# Fitting a minibinder to a NIPSNAP protein

How can a small protein cover greasy side chains without stranding the charged groups beside them? The target, a NIPSNAP protein from Acidobacteriaceae, poses this problem at a site where helices mix leucine and valine with lysine and glutamate, next to strands bearing arginine, histidine and tyrosine.

Target sequence: MTDHEVTPTITRRSALTGLGAAAVLPMLMGAARGGATAGVGPETVYELRIYHCNDGKLPPLLERFKKREVKIFERLGMHPVAFWTSLEAPDAGQTLTYMLRHPSREAMDAAWKAFSADPEWLVVKAETEKNGALVAKHDHMYLKLTDFSLAP

The starting binder has 71 residues, forming two helices and a C-terminal tail: NEMLKRMLKRLTELQALLVEMLEDPDSPFSKEEIYEMLLIADLAKFKVRKAMAIANGEDPSDYDEEDFYYQ

This is the structural model for those sequences.
């Protein structure tokens, strides 16, 4: 037994709490992201989201997504699948529909909590909503991929 | 409801000031404190929007506090 008892457990725990392991973990997560042959497995959750904008706010919302928000999603492990605008009234010019993919429900919940408190996001939201909220209401659905889907 | 609209305006003005203070080397607040206040202001704005929706006859179940985090 590589015994914690042989080594004072409290001292080793304290010595290990804040050092080299923390520096290594972020690099490993970056590498795993670069090797993305998997992204879809039995635990994978897809998330369909529909943003209904306040009048005149779809263009600035699209700009925010294009310039800042998508990159924040990617940084936090929230994989962007696709982004659409609507073709027909009344949603044309008013809605953004998009899909994210997450490795699991637990990963999704953690990522959204991190997103809501993310320093870059907090600044971007404050800056882009100086003249009022862009989104009036949103809908969402949590989805699993079926086995007959052609693109996992 | 004019009071709720005024609350949103004041909270938005506070957030703009907080963002300016991030660039101020003489700020009395740390960056971490400023980020915390930005988040608190966002939560306050969510609560005000819920109150506005109720005043307009909308279903309050669309504004569950947990939904704030999935914005």
């Amino acid at each position: 037994m590589t015994d914690h008892e042989v080594t004072p457990t409290i001292t080793r725990r304290s010595a290990l709490t804040g050092l080299g392991a923390a520096a290594v973990l972020p690099m490993l997560m970056g590498a795993a992201r670069g090797g993305a042959t998997a992204g879809v497995g039995p635990e994978t959750v897809y998330e369909l989201r529909i943003y209904h904008c306040n009048d005149g706010k779809l263009p600035p919302l699209l700009e925010r997504f294009k310039k800042r928000e998508v990159k924040i999603f990617e940084r936090l492990g929230m994989h962007p699948v696709a982004f659409w605008t609507s073709l027909e009234a009344p949603d044309a010019g008013q809605t953004l529909t998009y899909m994210l993919r997450h490795p699991s429900r637990e990963a999704m919940d953690a990522a959204w909590k991190a997103f809501s408190a993310d320093p870059e996001w907090l600044v971007v939201k404050a800056e882009t909503e100086k003249n009022g909220a862009l989104v009036a209401k949103h809908d969402h659905m949590y989805l699993k991929l079926t086995d007959f889907s052609l693109a996992p | 409801n004019e009071m709720l609209k005024r609350m949103l305006k004041r909270l938005t003005e506070l957030q703009a000031l907080l963002v300016e203070m991030l660039e101020d080397p003489d700020s009395p607040f740390s960056k971490e404190e400023i980020y915390e206040m930005l988040l608190i202001a966002d939560l306050a704005k969510f609560k005000v929007r819920k109150a506005m929706a109720i005043a307009n006859g909308e279903d309050p179940s669309d504004y569950d506090e947990e939904d704030f985090y999935y914005q």

All structures and binding outcomes here are computed predictions, and none comes from an assay. Each design modifies the best design so far and is compared with it.

## The binder's helices

What does D42E do to affinity for the target?

Result: It raises predicted affinity. In the binder's second helix, Asp42 forms a salt bridge with the target's Lys125, and glutamate keeps it. The extra methylene may let the charges meet more comfortably. The binder's Tyr69 also gains contact with the target's Lys113. D42E is carried forward.

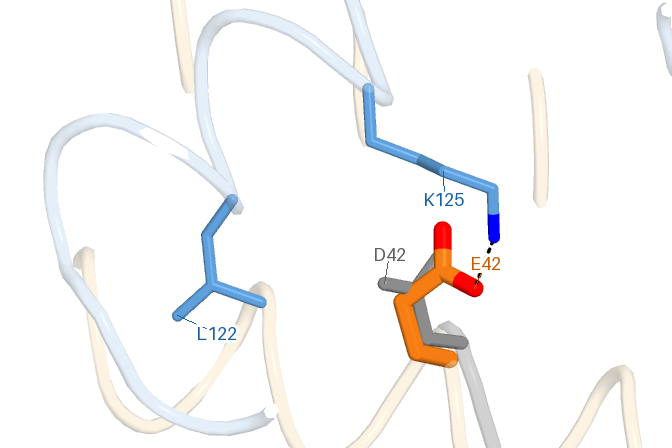
D42E near the target's Leu122 and Lys125, with the old side chain gray, the new one orange and target residues blue. These views use one predicted model apiece and draw its polar contacts as dashes; the discussion ignores those that don't recur across predictions.

How does L38A + L39S change binding?

Result: It severely erodes predicted binding. Both second-helix leucines rest against the target's Leu122, and Leu39 also meets its Ala117. With alanine and serine there, no reliable pose emerges. Lost hydrophobic bulk is a likely cause, though the two changes cannot be separated.

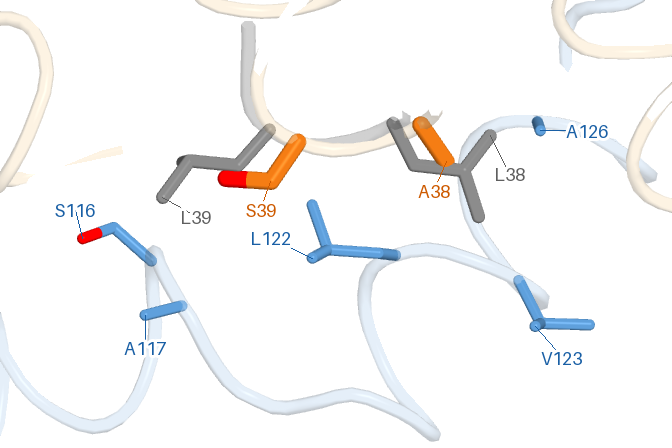
L38A + L39S beside target residues Ser116, Ala117, Leu122, Val123 and Ala126.

Suppose V19I + E42I were introduced. What would happen to binding?

Result: It would probably weaken greatly. In the first helix, Ile19 keeps valine's contact with the target's Val123 but loses Glu127. Ile42 touches the target's Leu122 and Lys125 but cannot form a salt bridge, and the binder shifts. The missing charge may matter, as may the larger residue at 19.

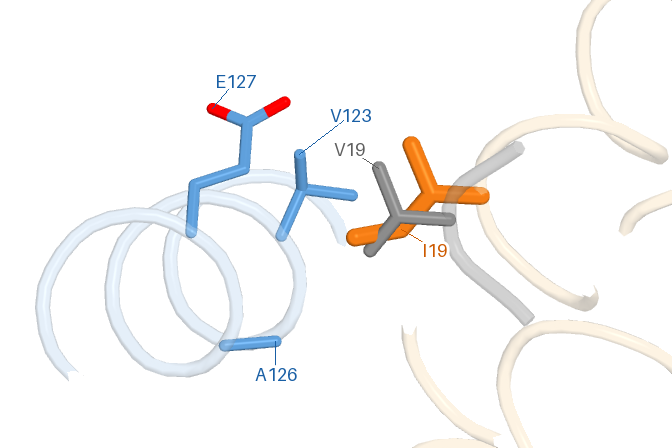
V19I near the target's Val123, Ala126 and Glu127.

What is the effect of Y35W + L39V on affinity?

Result: Predicted affinity falls sharply. These second-helix positions keep their target partners, Pro119 for Trp35 and Ala117 and Leu122 for Val39, yet the pose moves. The contacts alone do not explain the loss. A larger ring or a shorter, branched side chain might fit the same surface less well.

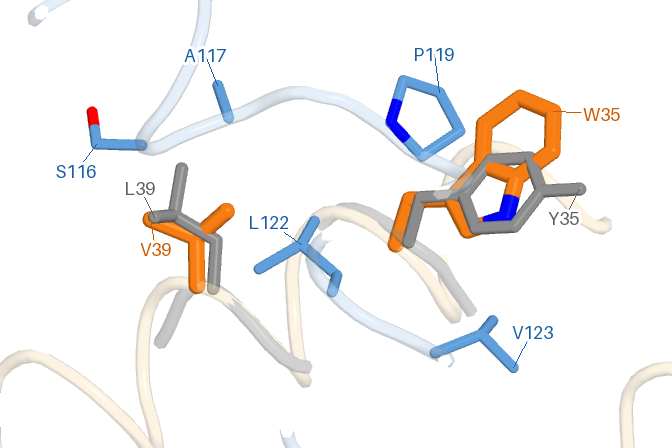
Y35W + L39V with the target's Ala117, Pro119, Leu122 and nearby residues.

## The tail and the middle of the second helix

Briefly, how does F68N + Y69G alter binding?

Result: It erodes predicted binding. In the tail, Asn68 meets the target's Trp112, whereas Phe68 has no steady partner. Gly69 gives up tyrosine's contact with the target's Lys113 and only grazes Trp112 and Phe115. The pose shifts, and the binder's Tyr70 and Gln71 lose hydrogen bonds to the target's Asp109 and Arg49, respectively. The rings may help position the tail.

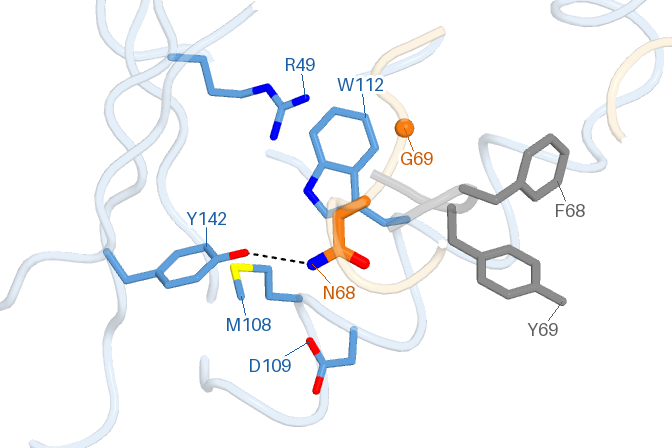
F68N + Y69G, with the old binder overlaid on the new pose, near target residues including Arg49, Asp109 and Trp112.

If the binder carried Y35F + E42W, how would binding respond?

Result: It would likely be much weaker. Phe35 still touches the target's Pro119 without tyrosine's hydroxyl. Trp42 spreads across the target's Lys125, Ala126 and Glu129 but forfeits the salt bridge. Broader contact may be a poor substitute for charge pairing, though Y35F could contribute too.

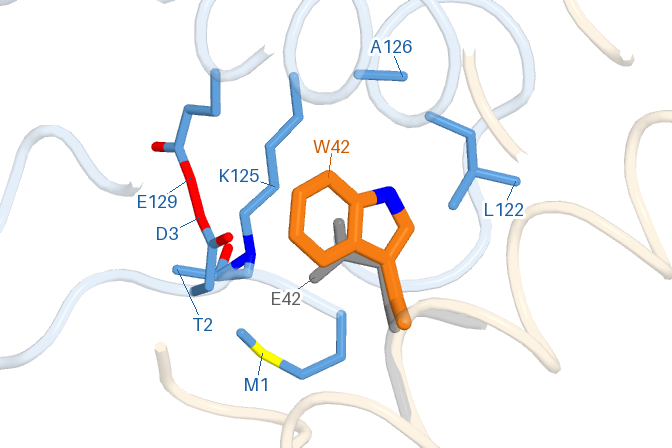
E42W with target residues including Leu122, Lys125, Ala126 and Glu129.

What does E66D do to affinity?

Result: It leaves predicted affinity about the same. Neither acid makes steady target contact from this tail position, so shortening it has little to disturb. Glu66 stays.

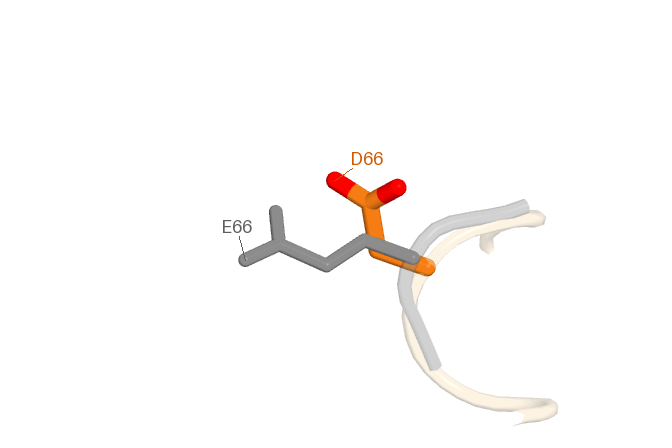
E66D, with no target residue close enough to be drawn.

In short, how does E42Y affect binding?

Result: It weakens predicted binding. Tyr42 hydrogen-bonds to the backbone of the target's Leu122 and Ala126 and lies against Lys125, but the salt bridge is gone. The binder's Leu39 also loses the target's Ala117. Because this change stands alone, it is the clearest evidence that new hydrogen bonds here may not repay the lost charge.

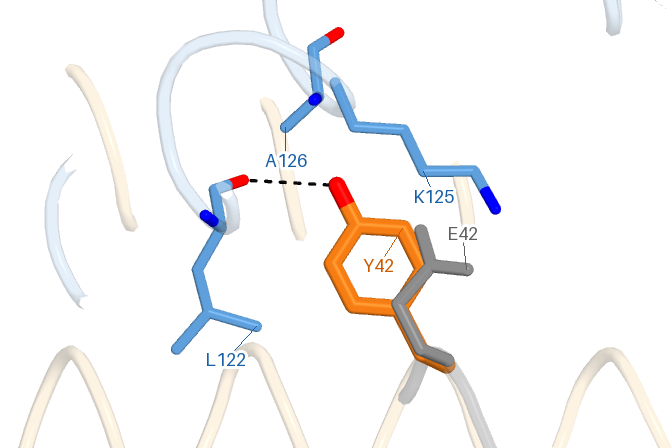
E42Y beside the target's Leu122, Lys125 and Ala126.

Suppose L38K + Y70H were made. What would become of binding?

Result: It would probably weaken drastically, and no dependable pose is found. Lysine puts a charge where Leu38 covers the target's Leu122. Histidine replaces Tyr70, which touches the target's Trp112, hydrogen-bonds to Asp109 and binds Arg49 and His138 through its backbone. Either change could be responsible.

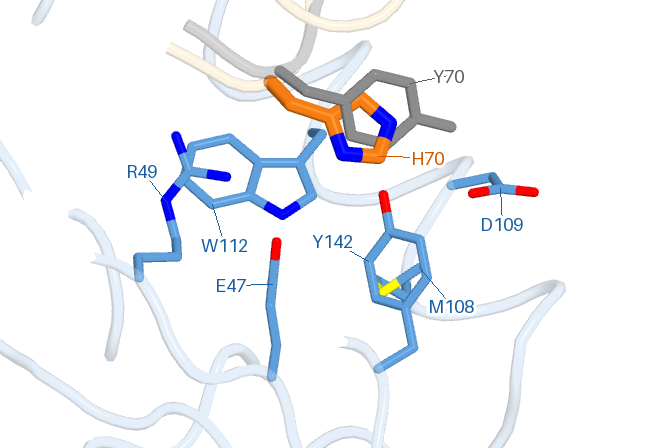
Y70H among target residues including Arg49, Asp109 and Trp112.

Where does E42H + Y69F leave affinity?

Result: Predicted affinity is lower. His42 trades the salt bridge with the target's Lys125 for a hydrogen bond to the Leu122 backbone. Phe69 touches the target's Ser116 instead of Lys113, and the binder's Gln71 loses its backbone bond to the target's Arg49. A mostly neutral histidine probably suits lysine less well than an acid, but the tail is altered too.

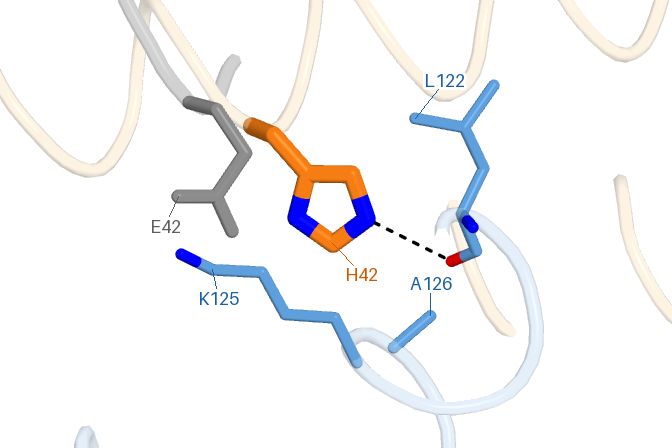
E42H next to the target's Leu122, Lys125 and Ala126.

What does D67G + Q71G do to binding?

Result: It boosts predicted binding. Asp67 has no steady partner, but the Gly67 backbone hydrogen-bonds to the target's His138. At 71, the backbone keeps its bond to the target's Tyr51 and exchanges Arg49 for Arg64. The binder's Glu66 now hydrogen-bonds to the target's His140 and Tyr142, while Tyr70 lets go of Arg49 and Asp109. Glycine's flexibility plausibly lets the tail settle along the strands, though neither change can be credited alone. Both are carried forward with D42E.

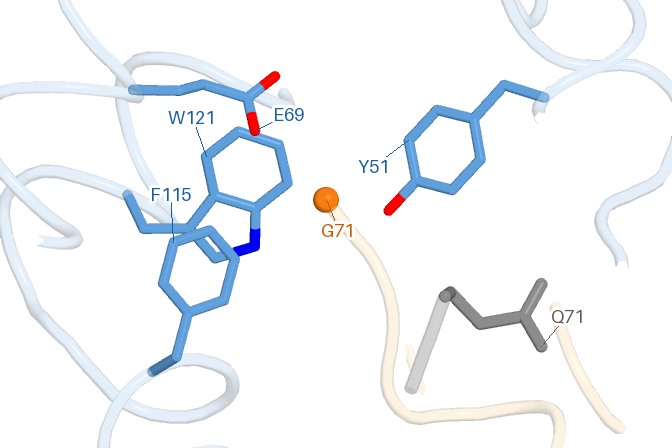
Q71G, with the old binder overlaid on the new pose, near the target's Tyr51, Glu69, Phe115 and Trp121.

## Interface margins and charged positions

Imagine A53K in the binder. What would happen to binding?

Result: It would likely weaken greatly. Ala53, late in the second helix, has no steady target contact, and lysine merely brushes the target's Ala136. Meanwhile the binder's Glu66 loses its hold on the target's His140 and its packing against Tyr142. The long, positive side chain may disturb the tail indirectly.

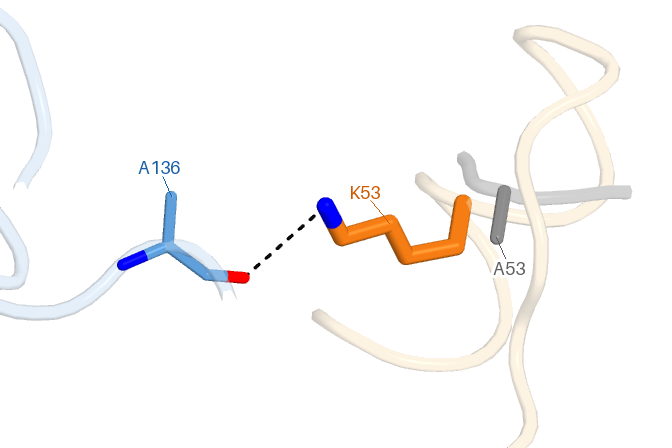
A53K near the target's Ala136.

What does A16L + K47L do to affinity?

Result: Predicted affinity hardly moves. In the first helix, Leu16 reaches the target's Lys130, which alanine does not, while position 47 in the second helix remains without a steady partner. Elsewhere, the binder's Gln15 gains the target's Ala126 and Phe68 loses Ser116, possibly an even trade. Neither change is kept.

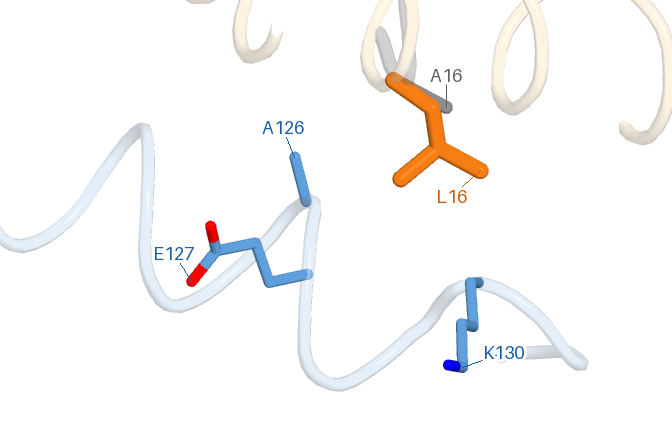
A16L beside the target's Ala126, Glu127 and Lys130.

Briefly, how does T12I change binding?

Result: It leaves predicted binding much as it is. Threonine and isoleucine, both branched, touch the target's Lys130 from the first helix, suggesting that the hydroxyl matters little. The binder's Lys45 also comes near the target's like-charged Lys125. Thr12 stays.

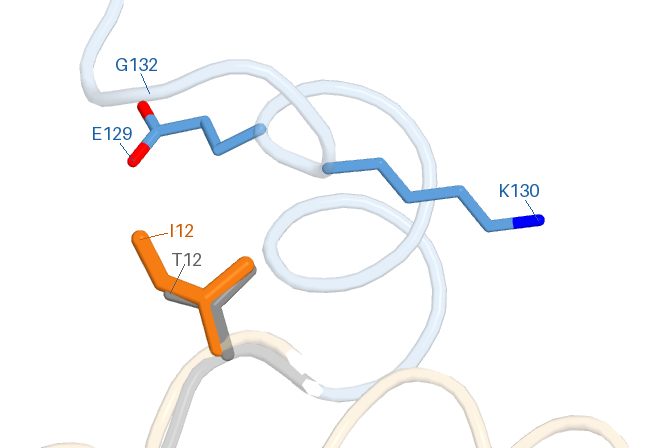
T12I near the target's Glu129, Lys130 and Gly132.

Suppose E42R + E66K were introduced. How would binding fare?

Result: It would probably be far weaker. Arg42 places a positive charge beside the target's Lys125 in place of the salt bridge. Lys66 abandons the hydrogen bonds to the target's His140 and Tyr142 and approaches Arg105, also positive. Repulsion at either site could contribute, despite a new hydrogen bond from the binder's Tyr70 to the target's Lys125.

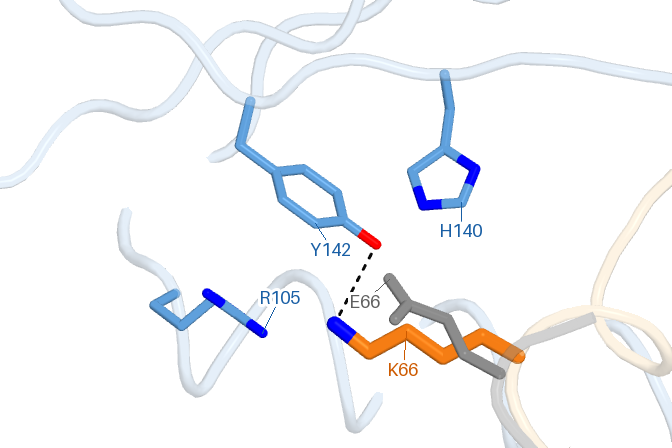
E66K with the target's Arg105, His140 and Tyr142.

What does L22G + E42V do to affinity?

Result: It greatly reduces predicted affinity. Leu22 only skims the target's Val123, and glycine loses that contact while possibly destabilizing the first helix. Val42 still touches the target's Lys125 but offers no charge. Both changes may carry a cost.

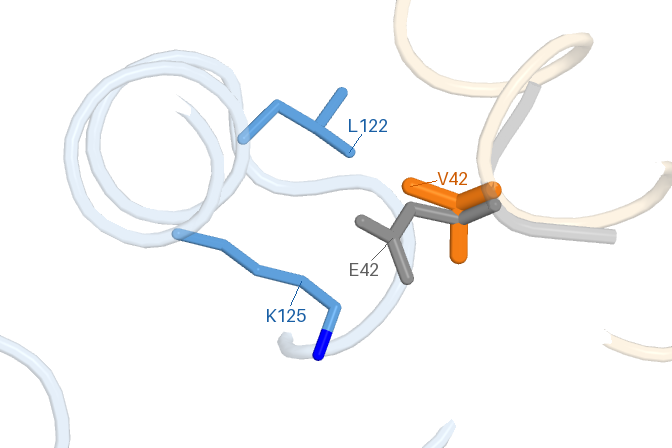
E42V beside the target's Leu122 and Lys125.

## What this target wants from a binder

The best design overall carries D42E + D67G + Q71G. It is predicted to bind far better than the start, with a confidently modelled interface.

Final sequence: NEMLKRMLKRLTELQALLVEMLEDPDSPFSKEEIYEMLLIAELAKFKVRKAMAIANGEDPSDYDEEGFYYG

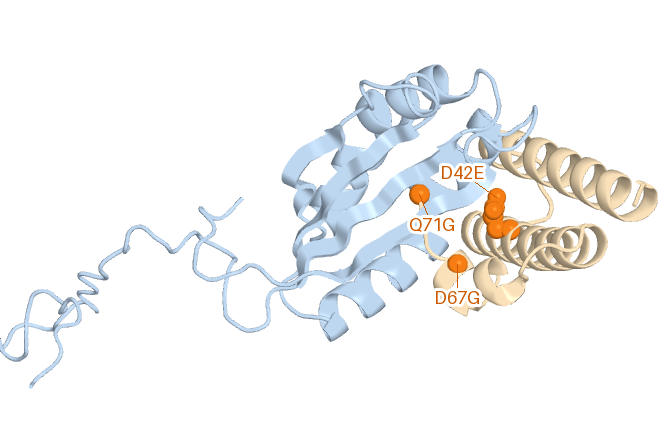
The final complex, with the target pale blue, the binder pale orange and side chains that differ from the start as orange spheres.

The predictions favor an acid at binder position 42, preferably glutamate, facing the target's Lys125. Every design with a neutral or positive residue there fares worse, although most carry a second change. They also favor retaining the binder's Leu38 and Leu39 over the target's Leu122 and Ala117, Tyr35 against Pro119, and Val19 against Val123 and Glu127. The evidence for these comes only from paired changes.

In the tail, the predictions favor glycines at 67 and 71, whose backbones bond to the target's His138, Tyr51 and Arg64, with Glu66 engaging His140 and Tyr142. The binder's aromatic residues complete this patch: Phe68 meets the target's Ser116, Tyr69 meets Trp112, Lys113 and Ser116, and Tyr70 meets Tyr51, Val135 and His138.

Extra hydrophobicity at binder positions 12, 16 and 47 brings no clear predicted gain. The predictions argue against shrinking or charging the leucine pair, stripping the tail's rings, placing lysine at 53, or reversing the charges at 42 and 66.